Mutating a nanobody against a heavy metal transporter

The target is a heavy metal transporter from Clostridiales bacterium.

Target sequence: MKKKFILEGLGCANCASKMEKAISKLPGVNEASINFMFKKLVIDADDDKMPSVIEEAEKIVRRIEPDTRMVPAI

Starting nanobody, numbered sequentially rather than by an antibody scheme: EVQLVESGGGVVQPGGSLRLSCVASRITFRLYYMAWYRQTPGNQRDWLATIWTDGTTYYADSVKGRFTVSRDNAKNTVYLQMNSLRPEDTALYYCRDGLFDYWGQGTLVTVSS

Structure prediction before any mutation:
């Protein structure tokens, strides 16, 4: 399953790189990528793990950049 | 198939308040993280607020301090309390499930004197 998010308020490319690396290490994640220019996060994870992966990904984003909001992409 | 059902829209004067509700159509469906959007004719849906399963909330700058999102997990319901309403808040309001991308059919809010 792939899920797409907008990282509203993302302003630091190094922070984005740290988020991407940390999210990629979550159990059940096959791949995670952040496009800094478009502020877009894409997570590919196992279907049964995706609920927990999304919860942990939001915590990672909030921990690294507290002013960044993880919002579902349209 | 699960449907989200918004309610609580209506006509209100500027400065007034409304409370919107969003409930899942099937009792076996659990709300995950939820978001509110609104749409005016000819425009894309605008994100307003998100509520996570742990109760953490985020707001768009345009509604901070006026709108409050909350949830009642026992009722499978998410709420949007809208205060200090303005004519520019006139829109069709949608809730969205962020895990499976289900959308409601929307509830209309009209702010007019």
């Amino acid at each position: 399953m792939k899920k797409k998010f907008i990282l509203e308020g993302l302003g630091c490319a190094n922070c984005a790189s740290k988020m991407e690396k940390a999210i990629s290490k979550l159990p059940g994640v096959n791949e995670a990528s952040i496009n800094f220019m478009f502020k877009k996060l894409v997570i590919d994870a196992d279907d049964d793990k995706m609920p927990s992966v999304i919860e942990e990904a939001e915590k990672i984003v909030r921990r690294i950049e507290p002013d960044t909001r993880m919002v579902p992409a349209i | 198939e699960v449907q989200l059902v918004e309610s609580g829209g209506g006509v209100v004067q500027p400065g007034g308040s409304l409370r919107l509700s969003c409930v899942a159509s099937r009792i076996t469906f659990r709300l995950y993280y939820m978001a509110w959007y609104r749409q005016t004719p000819g425009n894309q849906r605008d994100w307003l607020a998100t509520i996570w399963t742990d109760g953490t909330t985020y707001y768009a700058d345009s509604v901070k301090g006026r709108f409050t999102v909350s949830r009642d997990n026992a009722k499978n319901t998410v709420y949007l309390q809208m205060n200090s309403l303005r004519p520019e808040d006139t829109a069709l309001y949608y809730c969205r499930d962020g895990l499976f991308d289900y959308w409601g059919q929307g509830t209309l809010v009209t702010v007019s004197s």

Every structure here, and every gain, loss or neutral effect, is computed rather than measured.

Would swapping the starting nanobody for a variant with D54→N and T56→N improve our predicted hit? Prediction: No, a large setback. In CDR2, D54 forms a salt bridge with the target's R62, and T56 hydrogen-bonds to the same arginine. With two neutral asparagines, no reliable bound arrangement emerges, and the responsible mutation cannot be singled out. The starting design remains the parent sequence.

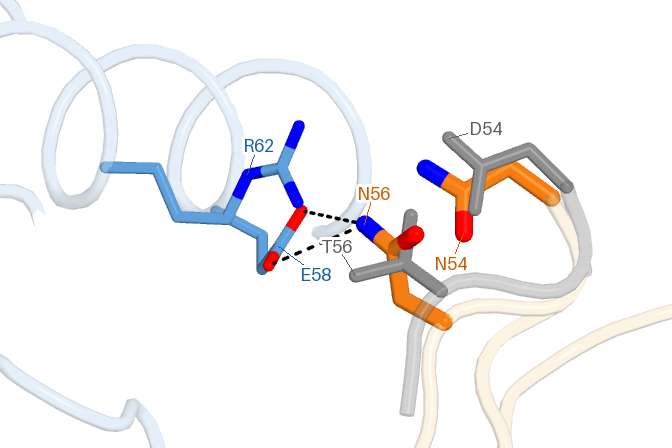
D54→N and T56→N near target E58 and R62, with old side chains gray, new ones orange and target residues blue. In every panel, a dashed line is a polar contact in that particular model; the discussion ignores those that don't recur across predictions.

Is predicted binding worse or better with W52→F? Prediction: Neither; about unchanged. This CDR2 tryptophan rests against target I54, E58 and M70. The smaller phenylalanine meets E55 and E58, while binder T56 loses its hydrogen bond to target R62. Another aromatic ring seems tolerable here, but the parent sequence keeps W52.

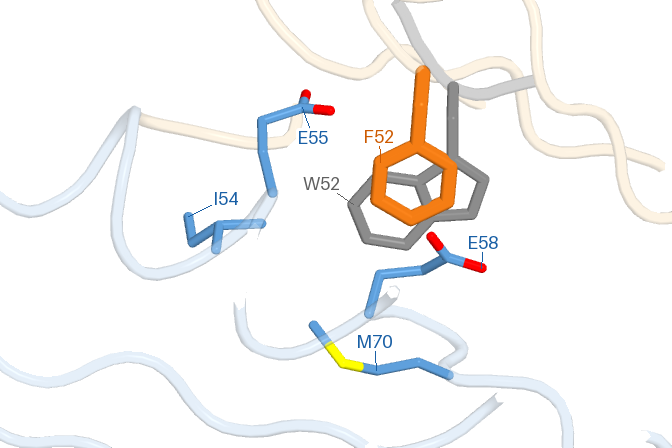
W52→F beside target I54, E55, E58 and M70.

Gain, loss or no change from T50→D with Y58→W? Prediction: Loss. In CDR2, T50 only grazes target P72, whereas Y58 hydrogen-bonds to target E58 and lies against it and R69. Tryptophan lacks tyrosine's hydroxyl and aspartate adds a charge, but the variant's placement is too uncertain to show whether either matters. Both are dropped.

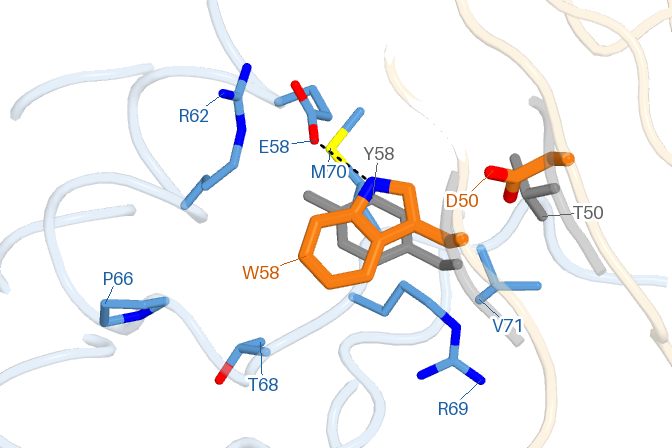
T50→D and Y58→W with target residues including E58, R62, R69 and V71.

Is the variant with W52→F and G98→E expected to be a stronger binder than the parent sequence, or a weaker one? Prediction: A weaker one. In the parent sequence, the backbone of G98 in CDR3 hydrogen-bonds to target K3; the variant has no dependable fit to compare. Since W52→F alone is neutral, suspicion falls on the glutamate. Neither mutation is kept.

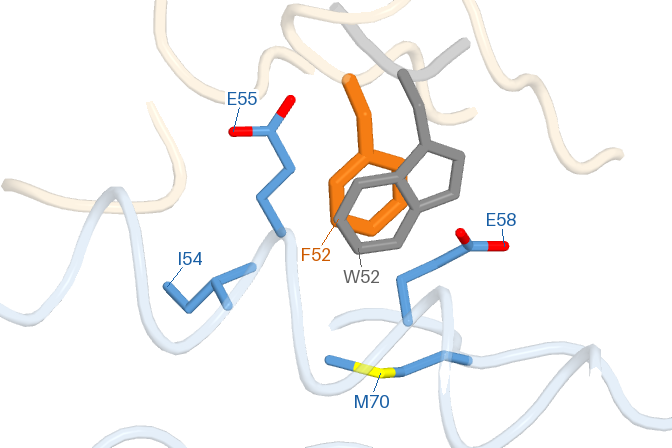
W52→F, one of this round's mutations, near target I54, E55, E58 and M70.

At a best estimate, do Y33→F, D54→S and G98→V strengthen, weaken or preserve binding? Prediction: They strengthen it. Without its hydroxyl, the CDR1 ring at 33 shifts from target F5, I54 and P72 to the helix residues P51, I54 and E55. Binder V98 retains the backbone bond to target K3 and adds nonpolar contact with P72. In CDR2, S54 gives up the salt bridge to target R62, T56 loses its hydrogen bond, and T53 eases away from target E55. Better hydrophobic packing may outweigh these losses, though no single mutation can take the credit. All three enter the parent sequence.

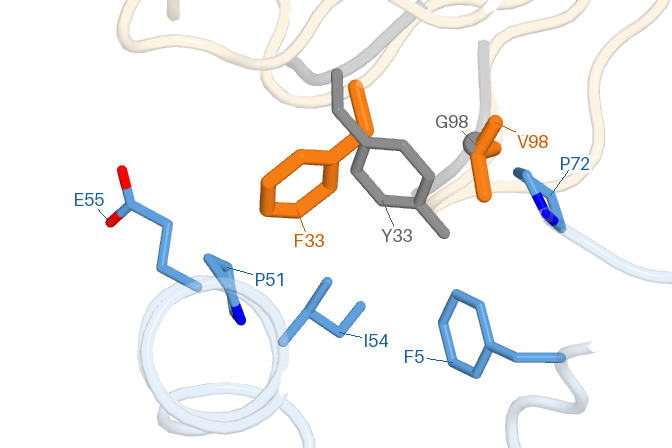
Y33→F and G98→V among target F5, P51, I54, E55 and P72.

Would adopting T56→W improve our predicted hit? Prediction: No, it is a lateral change. Binder T56 now has no lasting partner, and tryptophan reaches far enough to lean on target R62. Meanwhile, binder R96 comes near the similarly positive target K3. The added contact brings no clear benefit, so T56 stays.

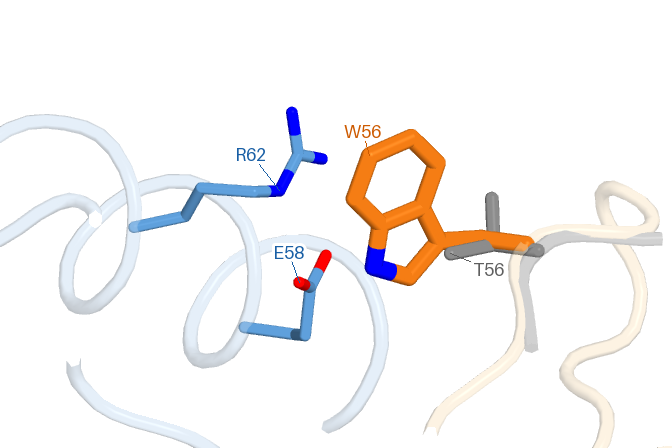
T56→W beside target E58 and R62.

Which direction does computed binding move with V98→L? Prediction: Downward. Valine sits against target P72 while its backbone bonds to K3, but the leucine variant cannot be placed with confidence. Both side chains are hydrophobic, so shape may matter: valine branches right beside the backbone, leucine one carbon farther out. V98 is retained.

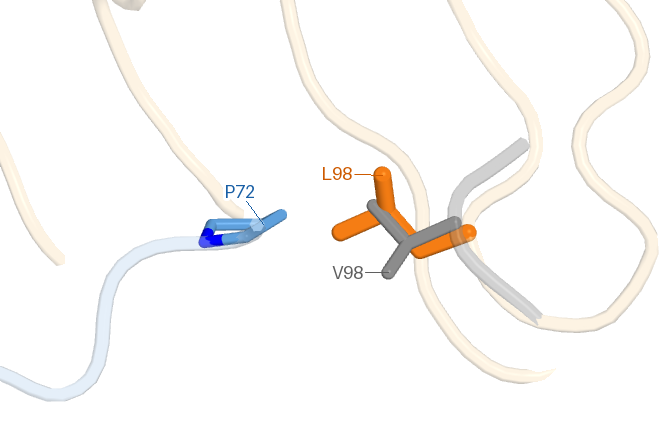
V98→L next to target P72.

Is predicted binding worse or better with Y32→R? Prediction: Neither; much the same. This CDR1 tyrosine touches target P51, while arginine finds no consistent partner. Elsewhere, binder F100 meets target M1 and binder R96 approaches target K3. The ring at 32 appears dispensable, but the mutation is not adopted.

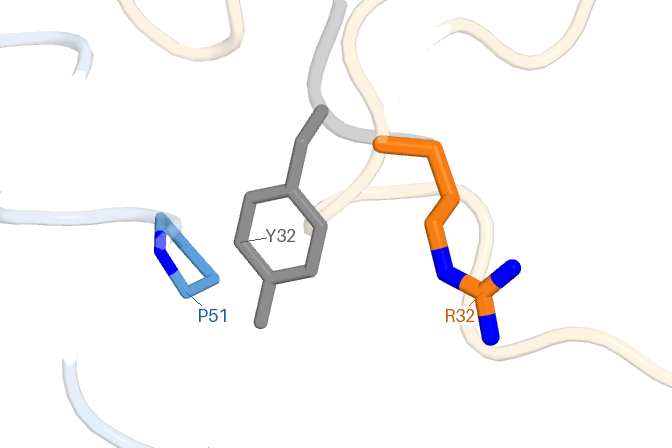
Y32→R near target P51.

Gain, loss or no change from L99→Y? Prediction: A large loss. In CDR3, L99 nestles against target helix residues M50 and P51 and makes a backbone hydrogen bond to K3. Tyrosine leaves the complex poorly defined; its longer, rigid, polar-tipped side chain may suit this nonpolar patch less well. L99 stays.

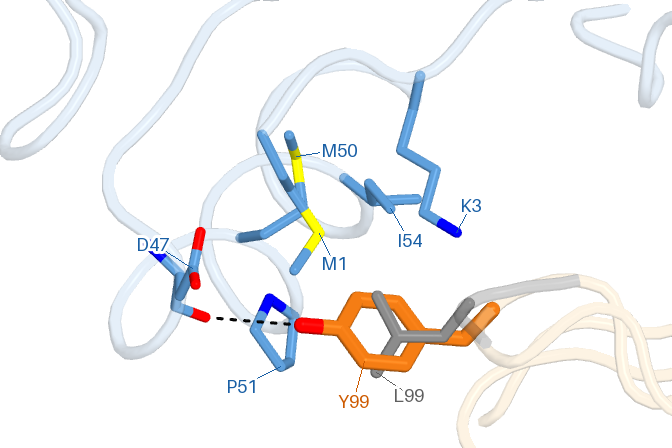
L99→Y with target residues including K3, M50, P51 and I54.

Is the variant with T53→R and T56→W modelled as a stronger binder than the parent sequence, or a weaker one? Prediction: A stronger binder. In CDR2, T53 scarcely reaches target E55, but the long, positive arginine forms a salt bridge with it. Binder W56 again lies against target R62. Because T56→W alone is neutral in the same parent sequence, the arginine is the likely source of the gain. Both are carried forward.

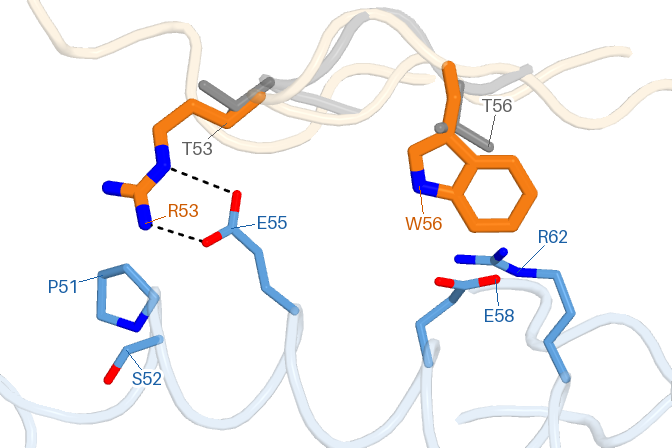
T53→R and T56→W with target residues including E55, E58 and R62.

At a best estimate, do F33→Y, R53→I and V98→F strengthen, weaken or preserve binding? Prediction: They weaken it. Binder Y33 leaves target P51 and E55 for F5 and a hydrogen bond to the M70 backbone. Binder F98 spreads over target K3, F5 and P72, while I53 forfeits the salt bridge to target E55. The new contacts apparently fail to repay those lost along the helix, although the individual effects cannot be separated. None is kept.

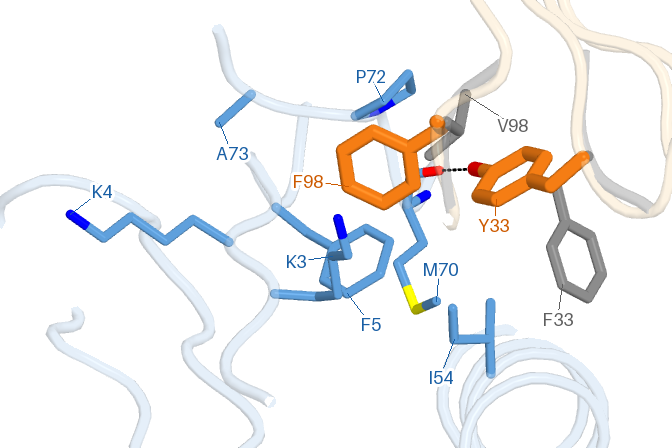
F33→Y and V98→F with target residues including K3, F5, I54, M70 and P72.

Which direction does computed binding move with W56→T and Y58→D? Prediction: Sharply upward. Binder D58 trades tyrosine's hydrogen bond to target E58 for a salt bridge with R62, and still touches R69. The restored T56 only brushes R62. Binder W52 also gains contact with target M70, as Y32 loses its packing against target P51. A negative charge between two arginines plausibly outweighs repulsion from target E58, though this round does not isolate it. Both mutations join the parent sequence.

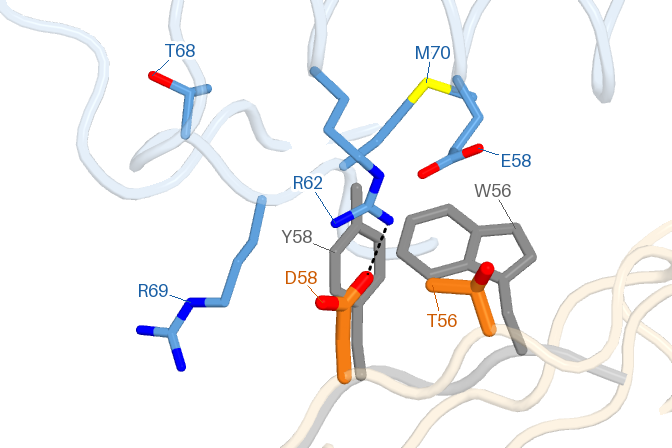
W56→T and Y58→D with target residues including E58, R62 and R69.

Would a variant with Y32→D, V98→Y and L99→Y improve our predicted hit? Prediction: No, a large setback. Binder D32 makes no stable contact. Both CDR3 tyrosines preserve the backbone bonds to target K3, but Y99 exchanges target M50 for I54, and binder F33 loses target P51 and E55. Bulkier rings may disturb the neighboring packing, in keeping with the earlier L99→Y result. All three are discarded.

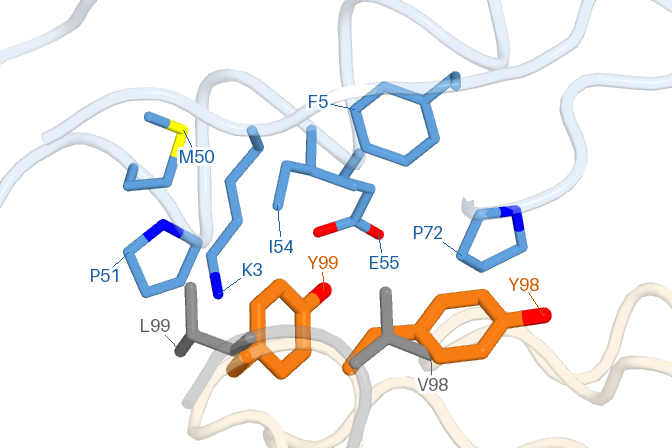
V98→Y and L99→Y with target residues including K3, M50, P51, I54 and P72.

Is predicted binding worse or better with V98→I? Prediction: Better. Isoleucine keeps the backbone bond to target K3 and the contact with P72, and extends to F5 on a target strand. It adds a carbon while preserving valine's branch beside the backbone, which may explain why it helps where leucine does not. I98 enters the parent sequence.

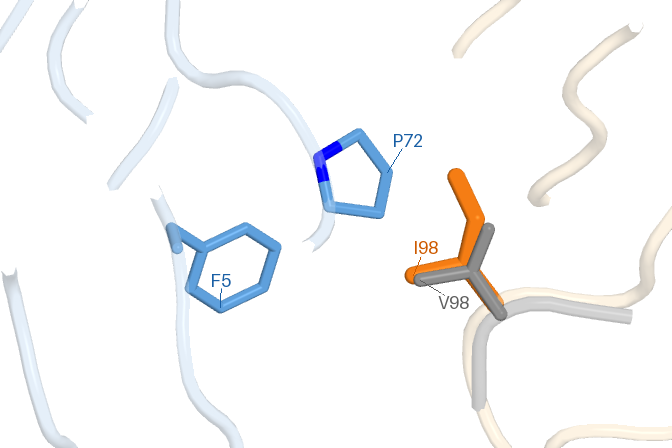
V98→I beside target F5 and P72.

Gain, loss or no change from F33→Y, W52→F and S54→F? Prediction: A large loss. Binder Y33 hydrogen-bonds to the target's P51 backbone but lets go of I54 and E55. Binder F52 loses target M70, and I98 loses target F5, while F54 picks up target E55. Thinner packing across the hydrophobic center is a plausible cause. The parent sequence stands.

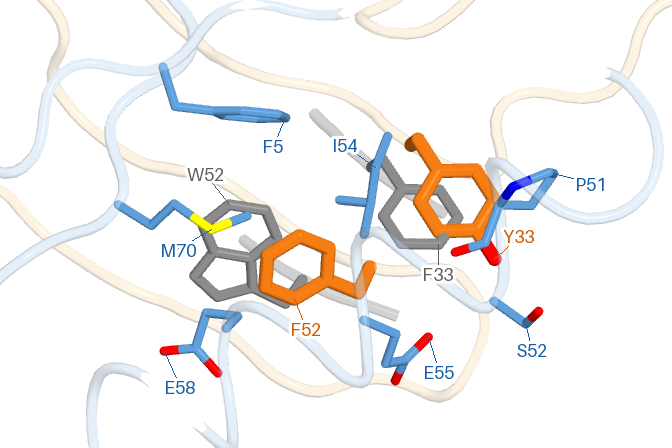
F33→Y and W52→F with target residues including P51, I54, E55, E58 and M70.

Is the variant with F33→N, W52→K and R53→H expected to be a stronger binder or a weaker one? Prediction: A much weaker one. Polar side chains replace both rings that cover target I54, and a mostly neutral histidine replaces the arginine paired with target E55. No trustworthy complex results, so blaming lost packing and charge pairing remains an inference. These mutations are set aside.

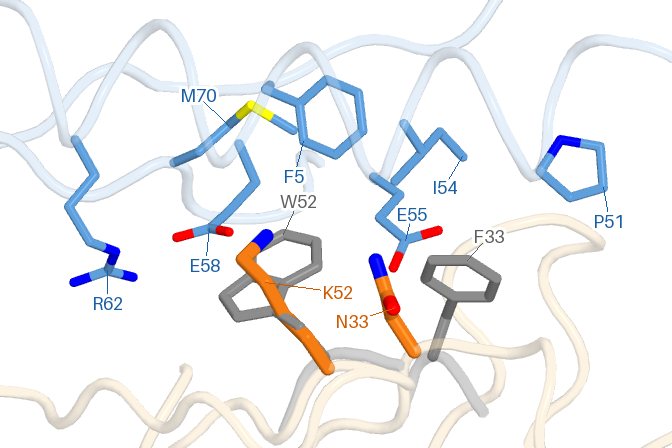
F33→N and W52→K, overlaid on the parent sequence's pose, near target P51, I54, E55, E58 and M70.

At a best estimate, do F33→Y and D58→Y strengthen, weaken or preserve binding? Prediction: They weaken it greatly. Binder Y33 hydrogen-bonds to target E55 and the P51 backbone. Binder Y58 recovers its bond to target E58, but the salt bridge with R62 disappears. The added hydrogen bonds seem a poor exchange for that charge pair, though either mutation could contribute. F33 and D58 stay.

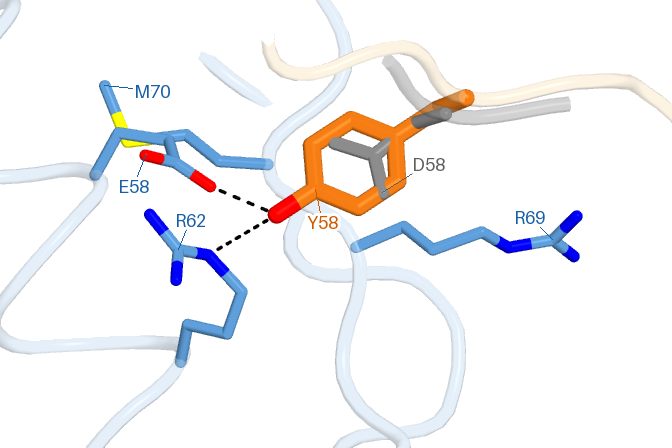
D58→Y among target E58, R62, R69 and M70.

Which direction does computed binding move with F33→L and R53→H? Prediction: Steeply downward. Where phenylalanine covers target P51, I54 and E55, leucine just skims I54. Binder H53 touches target E55 without a salt bridge, and I98 slips off target F5. Both packing and charge pairing appear to suffer, and neither mutation is kept.

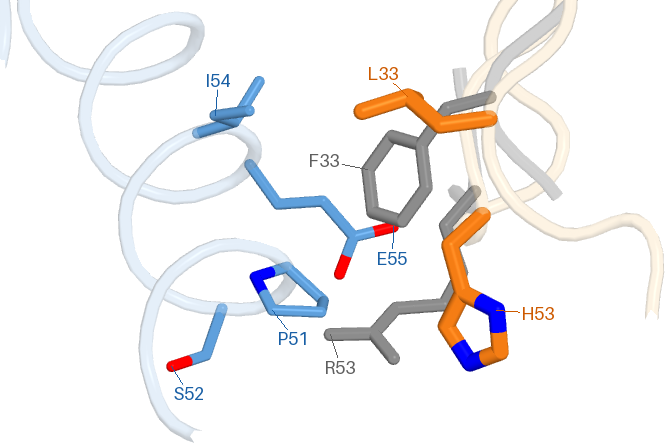
F33→L and R53→H beside target P51, S52, I54 and E55.

Would a variant with R53→A, D58→Y and D101→N improve our predicted hit? Prediction: No, a large setback. Each mutation removes a salt bridge: R53 with target E55, D58 with target R62, and D101, in CDR3, with target K3. Binder I98 also loses target F5. New hydrogen bonds from Y58 to target E58 and from the S54 backbone to target E55 apparently cannot compensate. The parent sequence is unchanged.

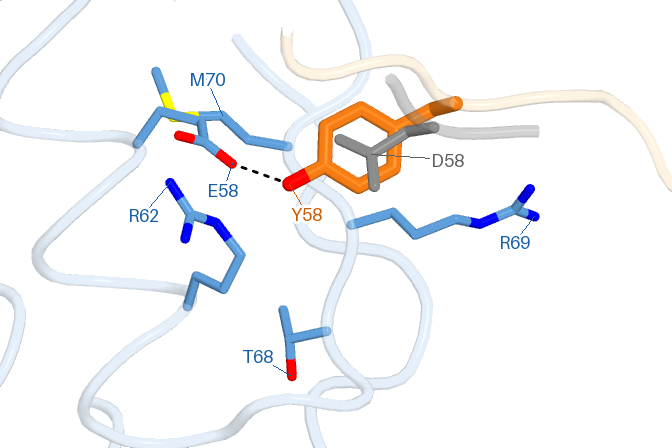
D58→Y with target E58, R62, T68, R69 and M70.

The best design overall carries Y33→F, T53→R, D54→S, Y58→D and G98→I. It is predicted to bind far better than the starting nanobody, with a confidently modelled interface.

Final sequence: EVQLVESGGGVVQPGGSLRLSCVASRITFRLYFMAWYRQTPGNQRDWLATIWRSGTTDYADSVKGRFTVSRDNAKNTVYLQMNSLRPEDTALYYCRDILFDYWGQGTLVTVSS

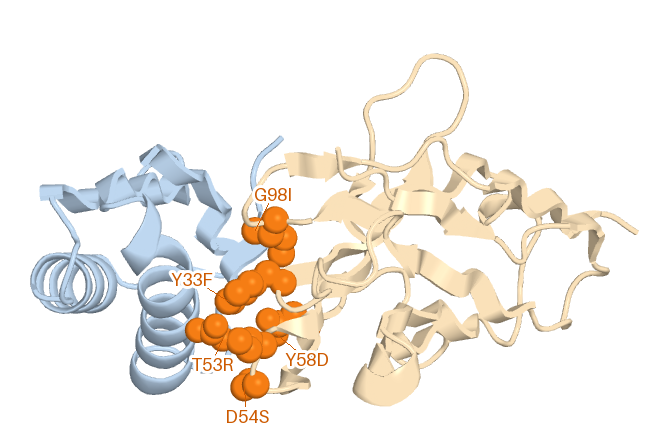
The final complex, with the target pale blue, the binder pale orange and side chains that differ from the start as orange spheres.

The predictions favor a closely fitted hydrophobic center. On the binder, that means phenylalanine at 33 against target P51, I54 and E55, and an aromatic ring at 52, where tryptophan reaches target M70. In CDR3, they favor isoleucine at 98 against target F5 and P72 and leucine at 99 against target M50 and P51, with both backbones bonded to K3. Framework Y37 and W47 add contacts along the target's R69 to I74 stretch, though no round tests them.

Around this center, the predictions favor complementary charges: binder R53 for target E55, binder D58 for target R62 and binder D101 for target K3, with the untested framework D61 pairing with target R69. Binder positions 32 and 56 tolerate some change. The predictions discourage leucine or glutamate at 98, tyrosine at 99, and combinations that replace F33 or strip out those salt bridges. Much of this evidence comes from grouped mutations, but it repeatedly suggests that shape and charge matching count for more than simply adding bulk or hydrogen bonds.